Scientist: The target is an immunity protein 63 domain-containing protein from Eubacteriales: MLDTRYYEGYEGEGEVKVWSEENGNEDGIVIWIGFFNTILEGCFSSEFQKNGIIECYFNQDGFYDEKWEMKYPHIVLEELKRFNEKLLDTRNEEIIKKSKEVVEQLVSFINMAVRNEKNIYVEYD

The starting binder is a nanobody, numbered sequentially rather than by an antibody scheme: EVQLVESGGGLVRAGGSLRLSCAASLRTSDLTIYFMGWFRQDPGKEREFVAAISWSSGITSYPDSVKGRFTISKDNARNAVYLQMNNLKPEDTAVYYCAVIAMSSSSKRPVTYWGQGTQVTVSS

The two are predicted to dock like this:
């Protein structure tokens, strides 16, 4: 089952799906691209994390790989836990609030998928 | 659209310094730059992250291989970044690519724009 709460109201705009397979079905979160970009701005840190989601974001050529496998979910969890709203350019309180909620939901989803030994994927659309 | 012009590469002895420059030429005024940075690549190898700077916060990030030797800086008015490379080693030899992650107001996702690269060669 996909949680679409963070894409509702943004149909027609870009999205990022973070998901795993559960009994032939997709479990995960669908995120408006604006929230995703905001999250990465807030997670950016002088502590570079090889094989994390920020490196993936930089290295996306955007044209040949339909999905990215999160081989090191604990690195991504460390990156997400660094989210700091003070680093954000936006002053939109609703965007900041929703981005914080998305970070919390992503951390919860990734932790659950790791506990259940599921592969996790990230996909732009 | 964004076009990137790198400069400042060349041949230098080990222990020397170079300063790379990259200027972004914006075709539209509605682009938001999220990050600018530098990558490098040897022939037949994967592109390696070298440095990045957040456009809004100014926070910089480096891998261990260059930390303490390389410094990225920016000029927001010129949409430019610079890479000061000190204490260069032969293993720093590569083509260095400038990168910009930016999004227009009409886009559905950010796009990474790449320069054409500038050669850095460090001799023993």
């Amino acid at each position: 089952m996909l949680d679409t709460r963070y894409y509702e109201g943004y149909e027609g705009e870009g999205e990022v799906k973070v998901w795993s397979e559960e009994n032939g079905n997709e479990d995960g979160i669908v995120i408006w691209i604006g929230f995703f970009n905001t999250i990465l701005e807030g997670c950016f840190s002088s502590e570079f994390q090889k094989n994390g989601i920020i490196e993936c974001y930089f290295n996306q050529d955007g044209f040949y790989d339909e999905k990215w496998e999160m081989k090191y979910p604990h690195i991504v969890l460390e990156e997400l836990k660094r989210f700091n709203e003070k680093l954000l350019d936006t002053r939109n309180e609703e965007i900041i609030k929703k981005s914080k909620e998305v970070v919390e939901q992503l951390v919860s989803f990734i932790n659950m998928a790791v506990r259940n030994e599921k592969n996790i994927y990230v996909e732009y659309d | 659209e964004v076009q990137l012009v790198e400069s400042g590469g060349g041949l230098v002895r080990a222990g020397g310094s170079l300063r790379l420059s990259c200027a972004a030429s914006l075709r539209t005024s509605d682009l938001t730059i999220y990050f600018m940075g530098w990558f490098r690549q040897d022939p037949g190898k994967e592109r390696e992250f070298v440095a990045a700077i957040s456009w809004s916060s100014g926070i910089t990030s480096y891998p261990d291989s260059v930390k303490g030797r390389f410094t990225i800086s920016k000029d927001n008015a010129r949409n430019a970044v610079y890479l000061q490379m000190n204490n260069l080693k032969p293993e720093d030899t590569a083509v260095y690519y400038c990168a910009v992650i930016a999004m227009s107001s009409s886009s559905k996702r950010p796009v990474t724009y790449w320069g054409q690269g500038t050669q850095v060669t460090v001799s023993s």

Where do they meet?

Colleague: On a largely helical surface, where binder CDR loops and framework cover the target's aromatic F44, F48, Y57 and F58. Every structure and outcome here is a computational prediction, not a measurement.

Scientist: Round one changes CDR3: M to I at position 103, R to L at 109, P to G at 110 and V to H at 111. What happens?

Colleague: M103 touches target I33, P110 touches target I33 and Y57, and the other two make little contact. The set is predicted to boost binding and becomes the current lead. I103 meets target N37, L109 rests against target Y64 and Y124, and G110's backbone and H111 hydrogen-bond to target Y64 and D61, respectively. The loop probably fits better, though no single mutation can be credited.

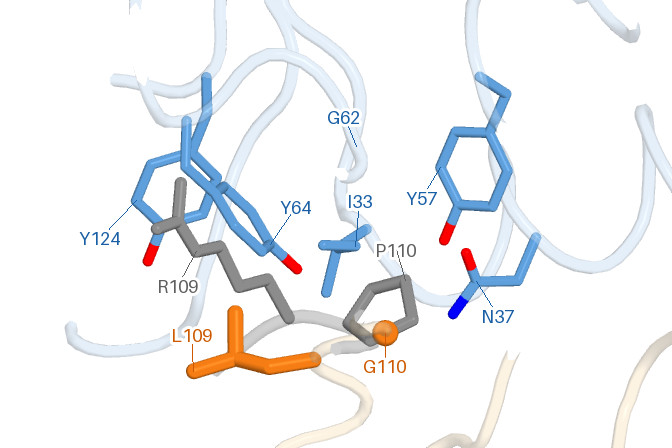
R to L at 109 and P to G at 110 near target Y57, Y64 and Y124, with old side chains gray, new ones orange and target residues blue. Throughout, dashed lines are the polar contacts of just the one model drawn; some don't hold up in repeat predictions, and the text doesn't count them.

Scientist: What about S to Q at position 54 and L to S at 109?

Colleague: S54, in CDR2, touches target F44, and L109 touches target Y64 and Y124. This is predicted to diminish binding and is dropped. Q54 hydrogen-bonds to target E41's backbone, but small, polar S109 gives up leucine's aromatic contacts, the likely cost.

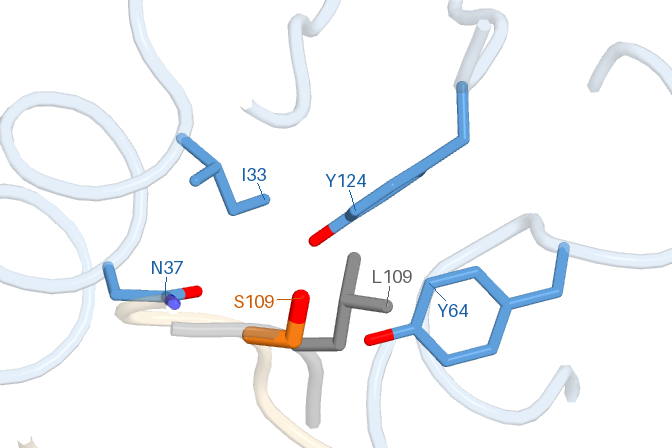
L to S at 109 near target Y64 and Y124.

Scientist: And F to Y at position 35, with S to G at 107?

Colleague: F35, in CDR1, lies against target F44 and F58, while S107 grazes target I33. The pair is predicted to be very damaging, so the lead stays. Y35 bonds to target E41's backbone, but binder K108 loses target W32, I33 and N37. Either the hydroxyl or the flexible glycine may shift CDR3.

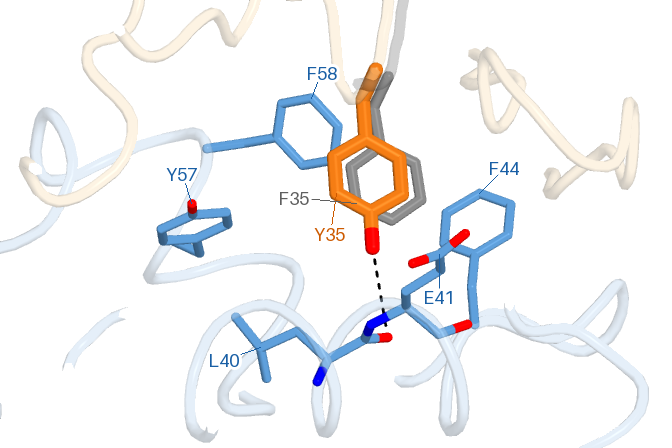
F to Y at 35 near target E41, F44 and F58.

Scientist: How do I to M at position 59 and H to F at 111 fare?

Colleague: I59 touches target F44, S45 and L87, and H111 bonds to target D61. Predicted binding diminishes sharply, and neither is kept. M59 retains its partners, while F111 meets target Y64 but lacks a polar side chain for D61. That may contribute, as may binder K108 losing the same contacts again.

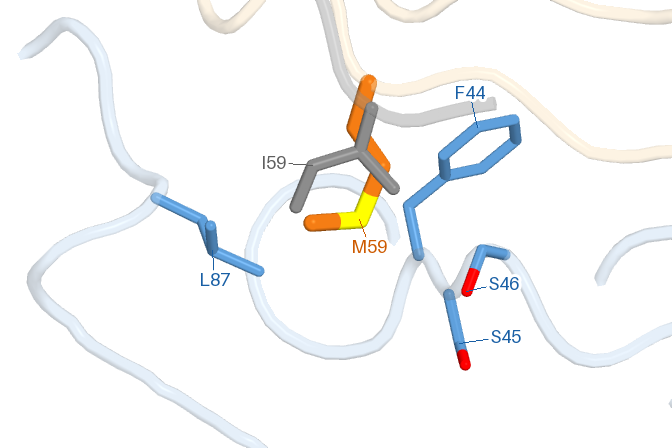
I to M at 59 near target F44, S45 and L87.

Scientist: What of S to N at position 54 and I to V at 101?

Colleague: S54 touches target F44, and I101, in CDR3, touches target Y57 and F58. The pair is predicted to be tolerated, with essentially no change, so the lead stands. N54 adds a bond to target E41's backbone, and V101 keeps both aromatic partners, suggesting a similar fit.

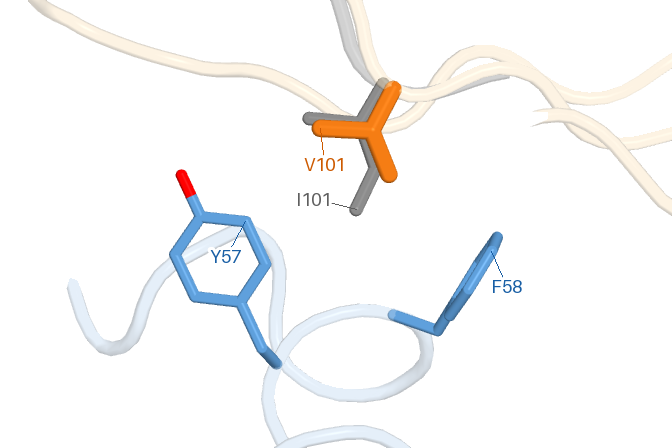
I to V at 101 near target Y57 and F58.

Scientist: And S to R at position 61, with I to F at 103?

Colleague: S61 touches target F44 and bonds to target S45's backbone; I103 meets target N37. These are predicted to be severely damaging and are discarded. No reliable binding arrangement emerges, so crowding by the larger side chains is only a guess.

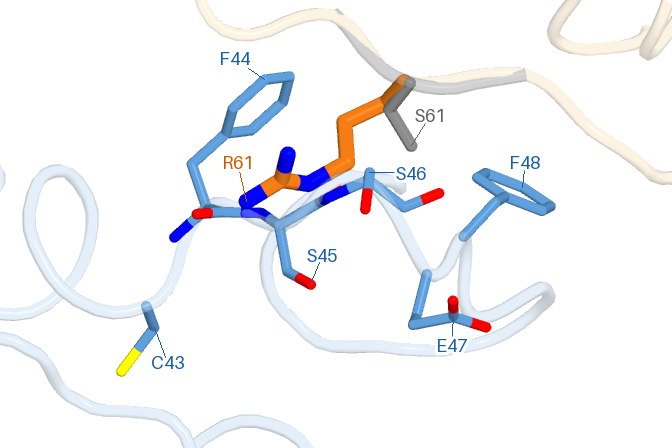
S to R at 61, overlaid on the earlier pose, near target F44, S45 and F48.

Scientist: Next come Y to E at position 34, A to S at 52, S to G at 56 and G to D at 110. What follows?

Colleague: Their target partners are N37, E41 and Y57 for Y34; F44 and F58 for A52; E41 and D89 for S56; and Y64 for G110. The set is predicted to diminish binding greatly, leaving the lead unchanged. The binder's placement becomes uncertain; perhaps the added carboxylates are repelled by this acidic site.

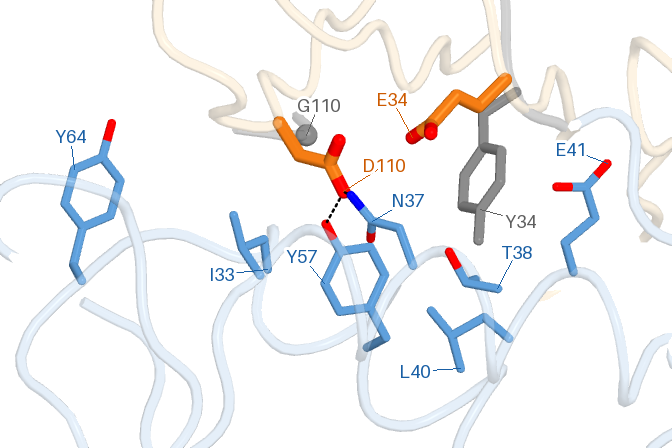
G to D at 110 and Y to E at 34, with target N37, E41, Y57 and Y64.

Scientist: What about F to L at position 35 and S to T at 54?

Colleague: Both originals touch target F44, and F35 also touches target F58. Predicted to be very damaging, the pair is dropped. Those contacts persist, while binder S56 switches its bond from target E41 to D89 and binder I59 loses target S45. Leucine may fill the space less well, or branched threonine may nudge CDR2.

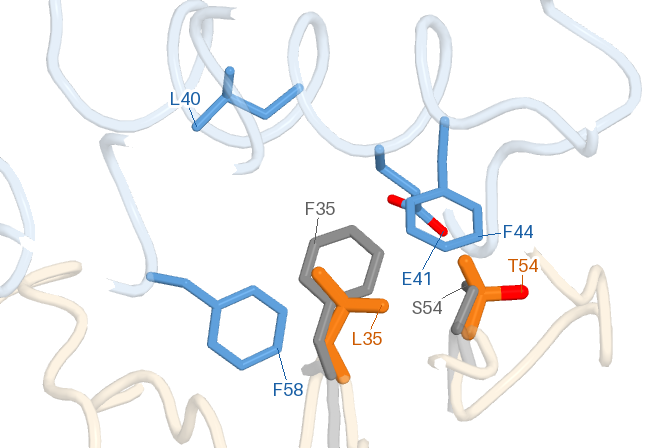
F to L at 35 and S to T at 54 near target F44 and F58.

Scientist: And S to H at position 54, S to T at 57, and I to V at both 59 and 101?

Colleague: The first three lie along target F44, S45 and L87, with I101 on target Y57 and F58. The combination is predicted to be damaging and is not kept. H54 bonds to target E41, but V59 loses target L87 and V101 loses target Y57. Since valine at 101 is tolerated in round five, the shorter reach at 59 seems more suspect.

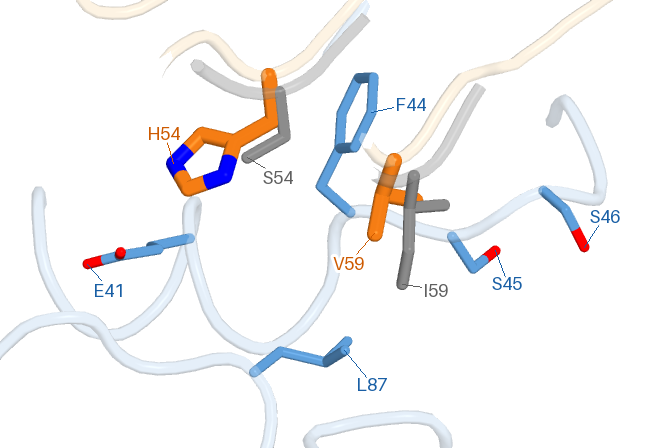
I to V at 59 and S to H at 54 near target E41, F44 and L87.

Scientist: How about S to D at position 57 and T to R at 112?

Colleague: S57 skims target L87, while T112 hydrogen-bonds with target F58 and D61. Binding is predicted to diminish steeply, so the lead holds. R112 forms a salt bridge with target D61, but binder K108 loses target I33 and N37, and binder L109 loses target Y64. Accommodating arginine may displace CDR3.

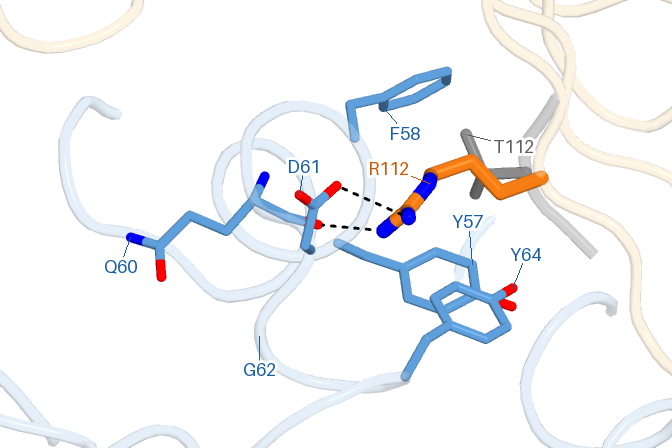
T to R at 112 near target Q60, D61 and Y64, with the old binder overlaid on the new pose.

Scientist: What of Y to S at position 34 and I to V at 53?

Colleague: Y34 bonds to the backbones of target N37 and E41 and touches target Y57; I53 only brushes target F44. The pair is predicted to be advantageous and becomes the current lead. S34 has no stable contact, V53 remains marginal, and binder S61 gains a bond to target F48's backbone. The contacts do not clearly explain the improvement.

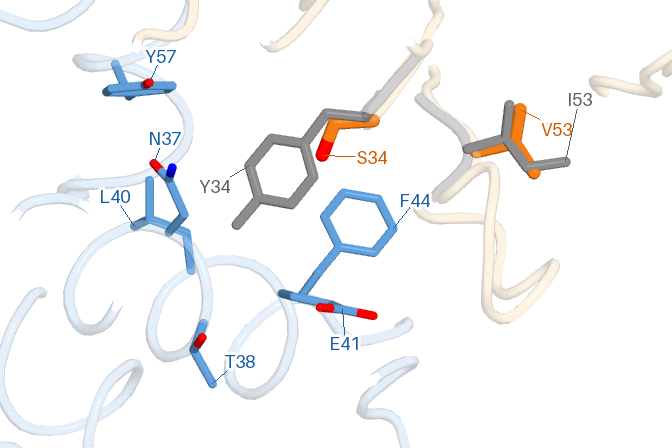
Y to S at 34 and I to V at 53 near target N37, E41 and F44.

Scientist: Then S to L at position 34, with S to N at 54?

Colleague: S34 has no steady partner, and S54 touches target F44. Together they are predicted to boost binding, and both carry forward. L34 lies against target E41, N54 bonds to that residue's backbone, and binder F35 gains target L40, E41 and I54. Asparagine brings no net gain in round five, so leucine or the pairing may matter.

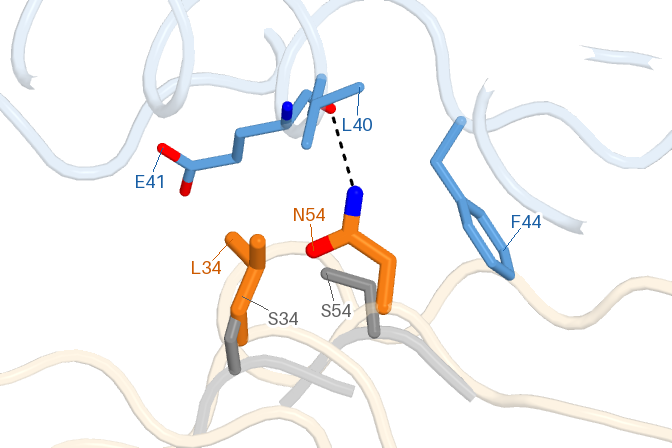
S to N at 54 and S to L at 34 near target L40, E41 and F44.

Scientist: And V to P at position 53, with S to G at 57?

Colleague: V53 grazes target F44, and S57 now rests on target L87. This is predicted to be highly damaging, and the lead remains. The binder cannot be placed reliably; rigid proline and flexible glycine might distort CDR2.

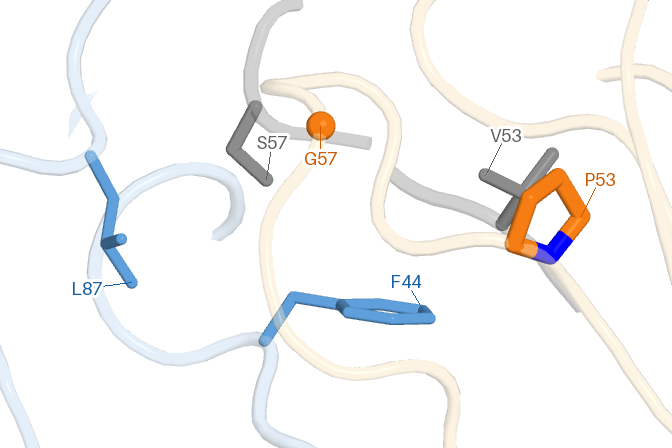
S to G at 57 and V to P at 53, overlaid on the earlier pose, near target F44 and L87.

Scientist: What about V to I at position 53, N to S at 54, S to T at 107 and H to Y at 111?

Colleague: V53 and S107 hardly reach the target, while N54 and H111 bond to target E41 and D61, respectively. The set is predicted to diminish binding and is dropped. Y111 still touches target Y64, but both bonds disappear, along with binder G110's bond to target Y57, plausibly explaining the decline.

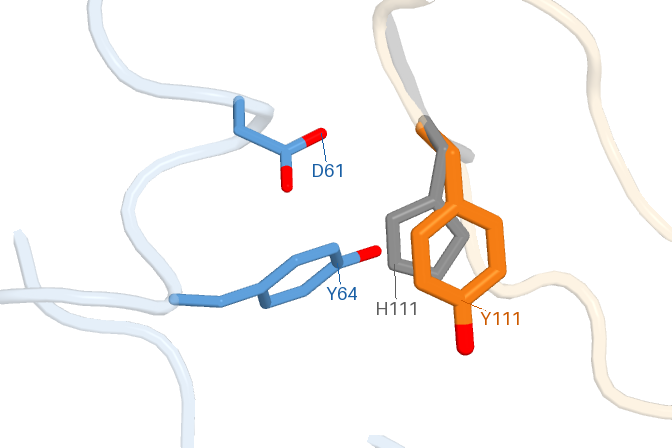
H to Y at 111 near target D61 and Y64.

Scientist: And S to G at positions 56 and 57, S to D at 61 and L to M at 109?

Colleague: Their target partners are E41 and D89 for S56, L87 for S57, F44 and S45 for S61, and Y64 and Y124 for L109. The set is predicted to be very damaging and is rejected. M109 keeps its partners and D61 bonds to target F48's backbone instead of S45's, but the glycines nearly lose contact, probably loosening CDR2.

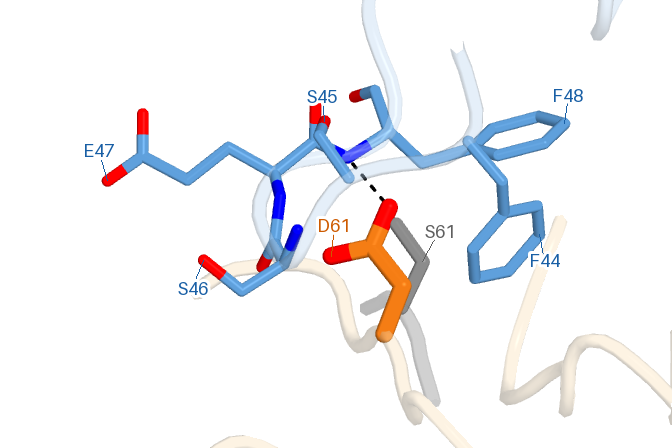
S to D at 61 near target F44, S45, E47 and F48.

Scientist: Which design is best overall?

Colleague: The round twelve lead, which builds on rounds one and eleven and is predicted to bind far better than the start: EVQLVESGGGLVRAGGSLRLSCAASLRTSDLTILFMGWFRQDPGKEREFVAAVNWSSGITSYPDSVKGRFTISKDNARNAVYLQMNNLKPEDTAVYYCAVIAISSSSKLGHTYWGQGTQVTVSS

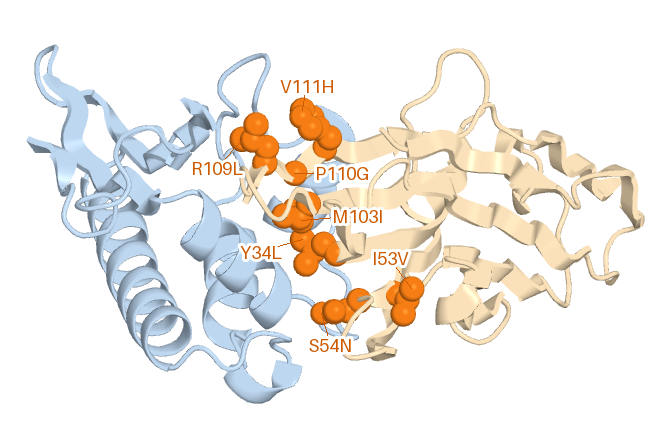
The final complex, with the target pale blue, the binder pale orange and side chains differing from the start as orange spheres.

Scientist: What does this target want from a binder?

Colleague: The predictions favor hydrophobic side chains against its aromatics: F35 on target F44 and F58, I59 reaching from target F44 to L87, isoleucine or valine at 101 by target Y57 and F58, and L109 on target Y64 and Y124. Around these, they favor leucine at 34 and hydrogen bonds from binder N54, S56, S61, H111, T112 and the G110 backbone.

They disfavor glycine or proline substitutions in CDR2, added acidic residues, arginine at 61 or 112, and replacing F35 or H111, though every round combines mutations, so individual blame is uncertain. A new hydrogen bond or salt bridge does not ensure better predicted binding, especially when neighboring contacts are lost.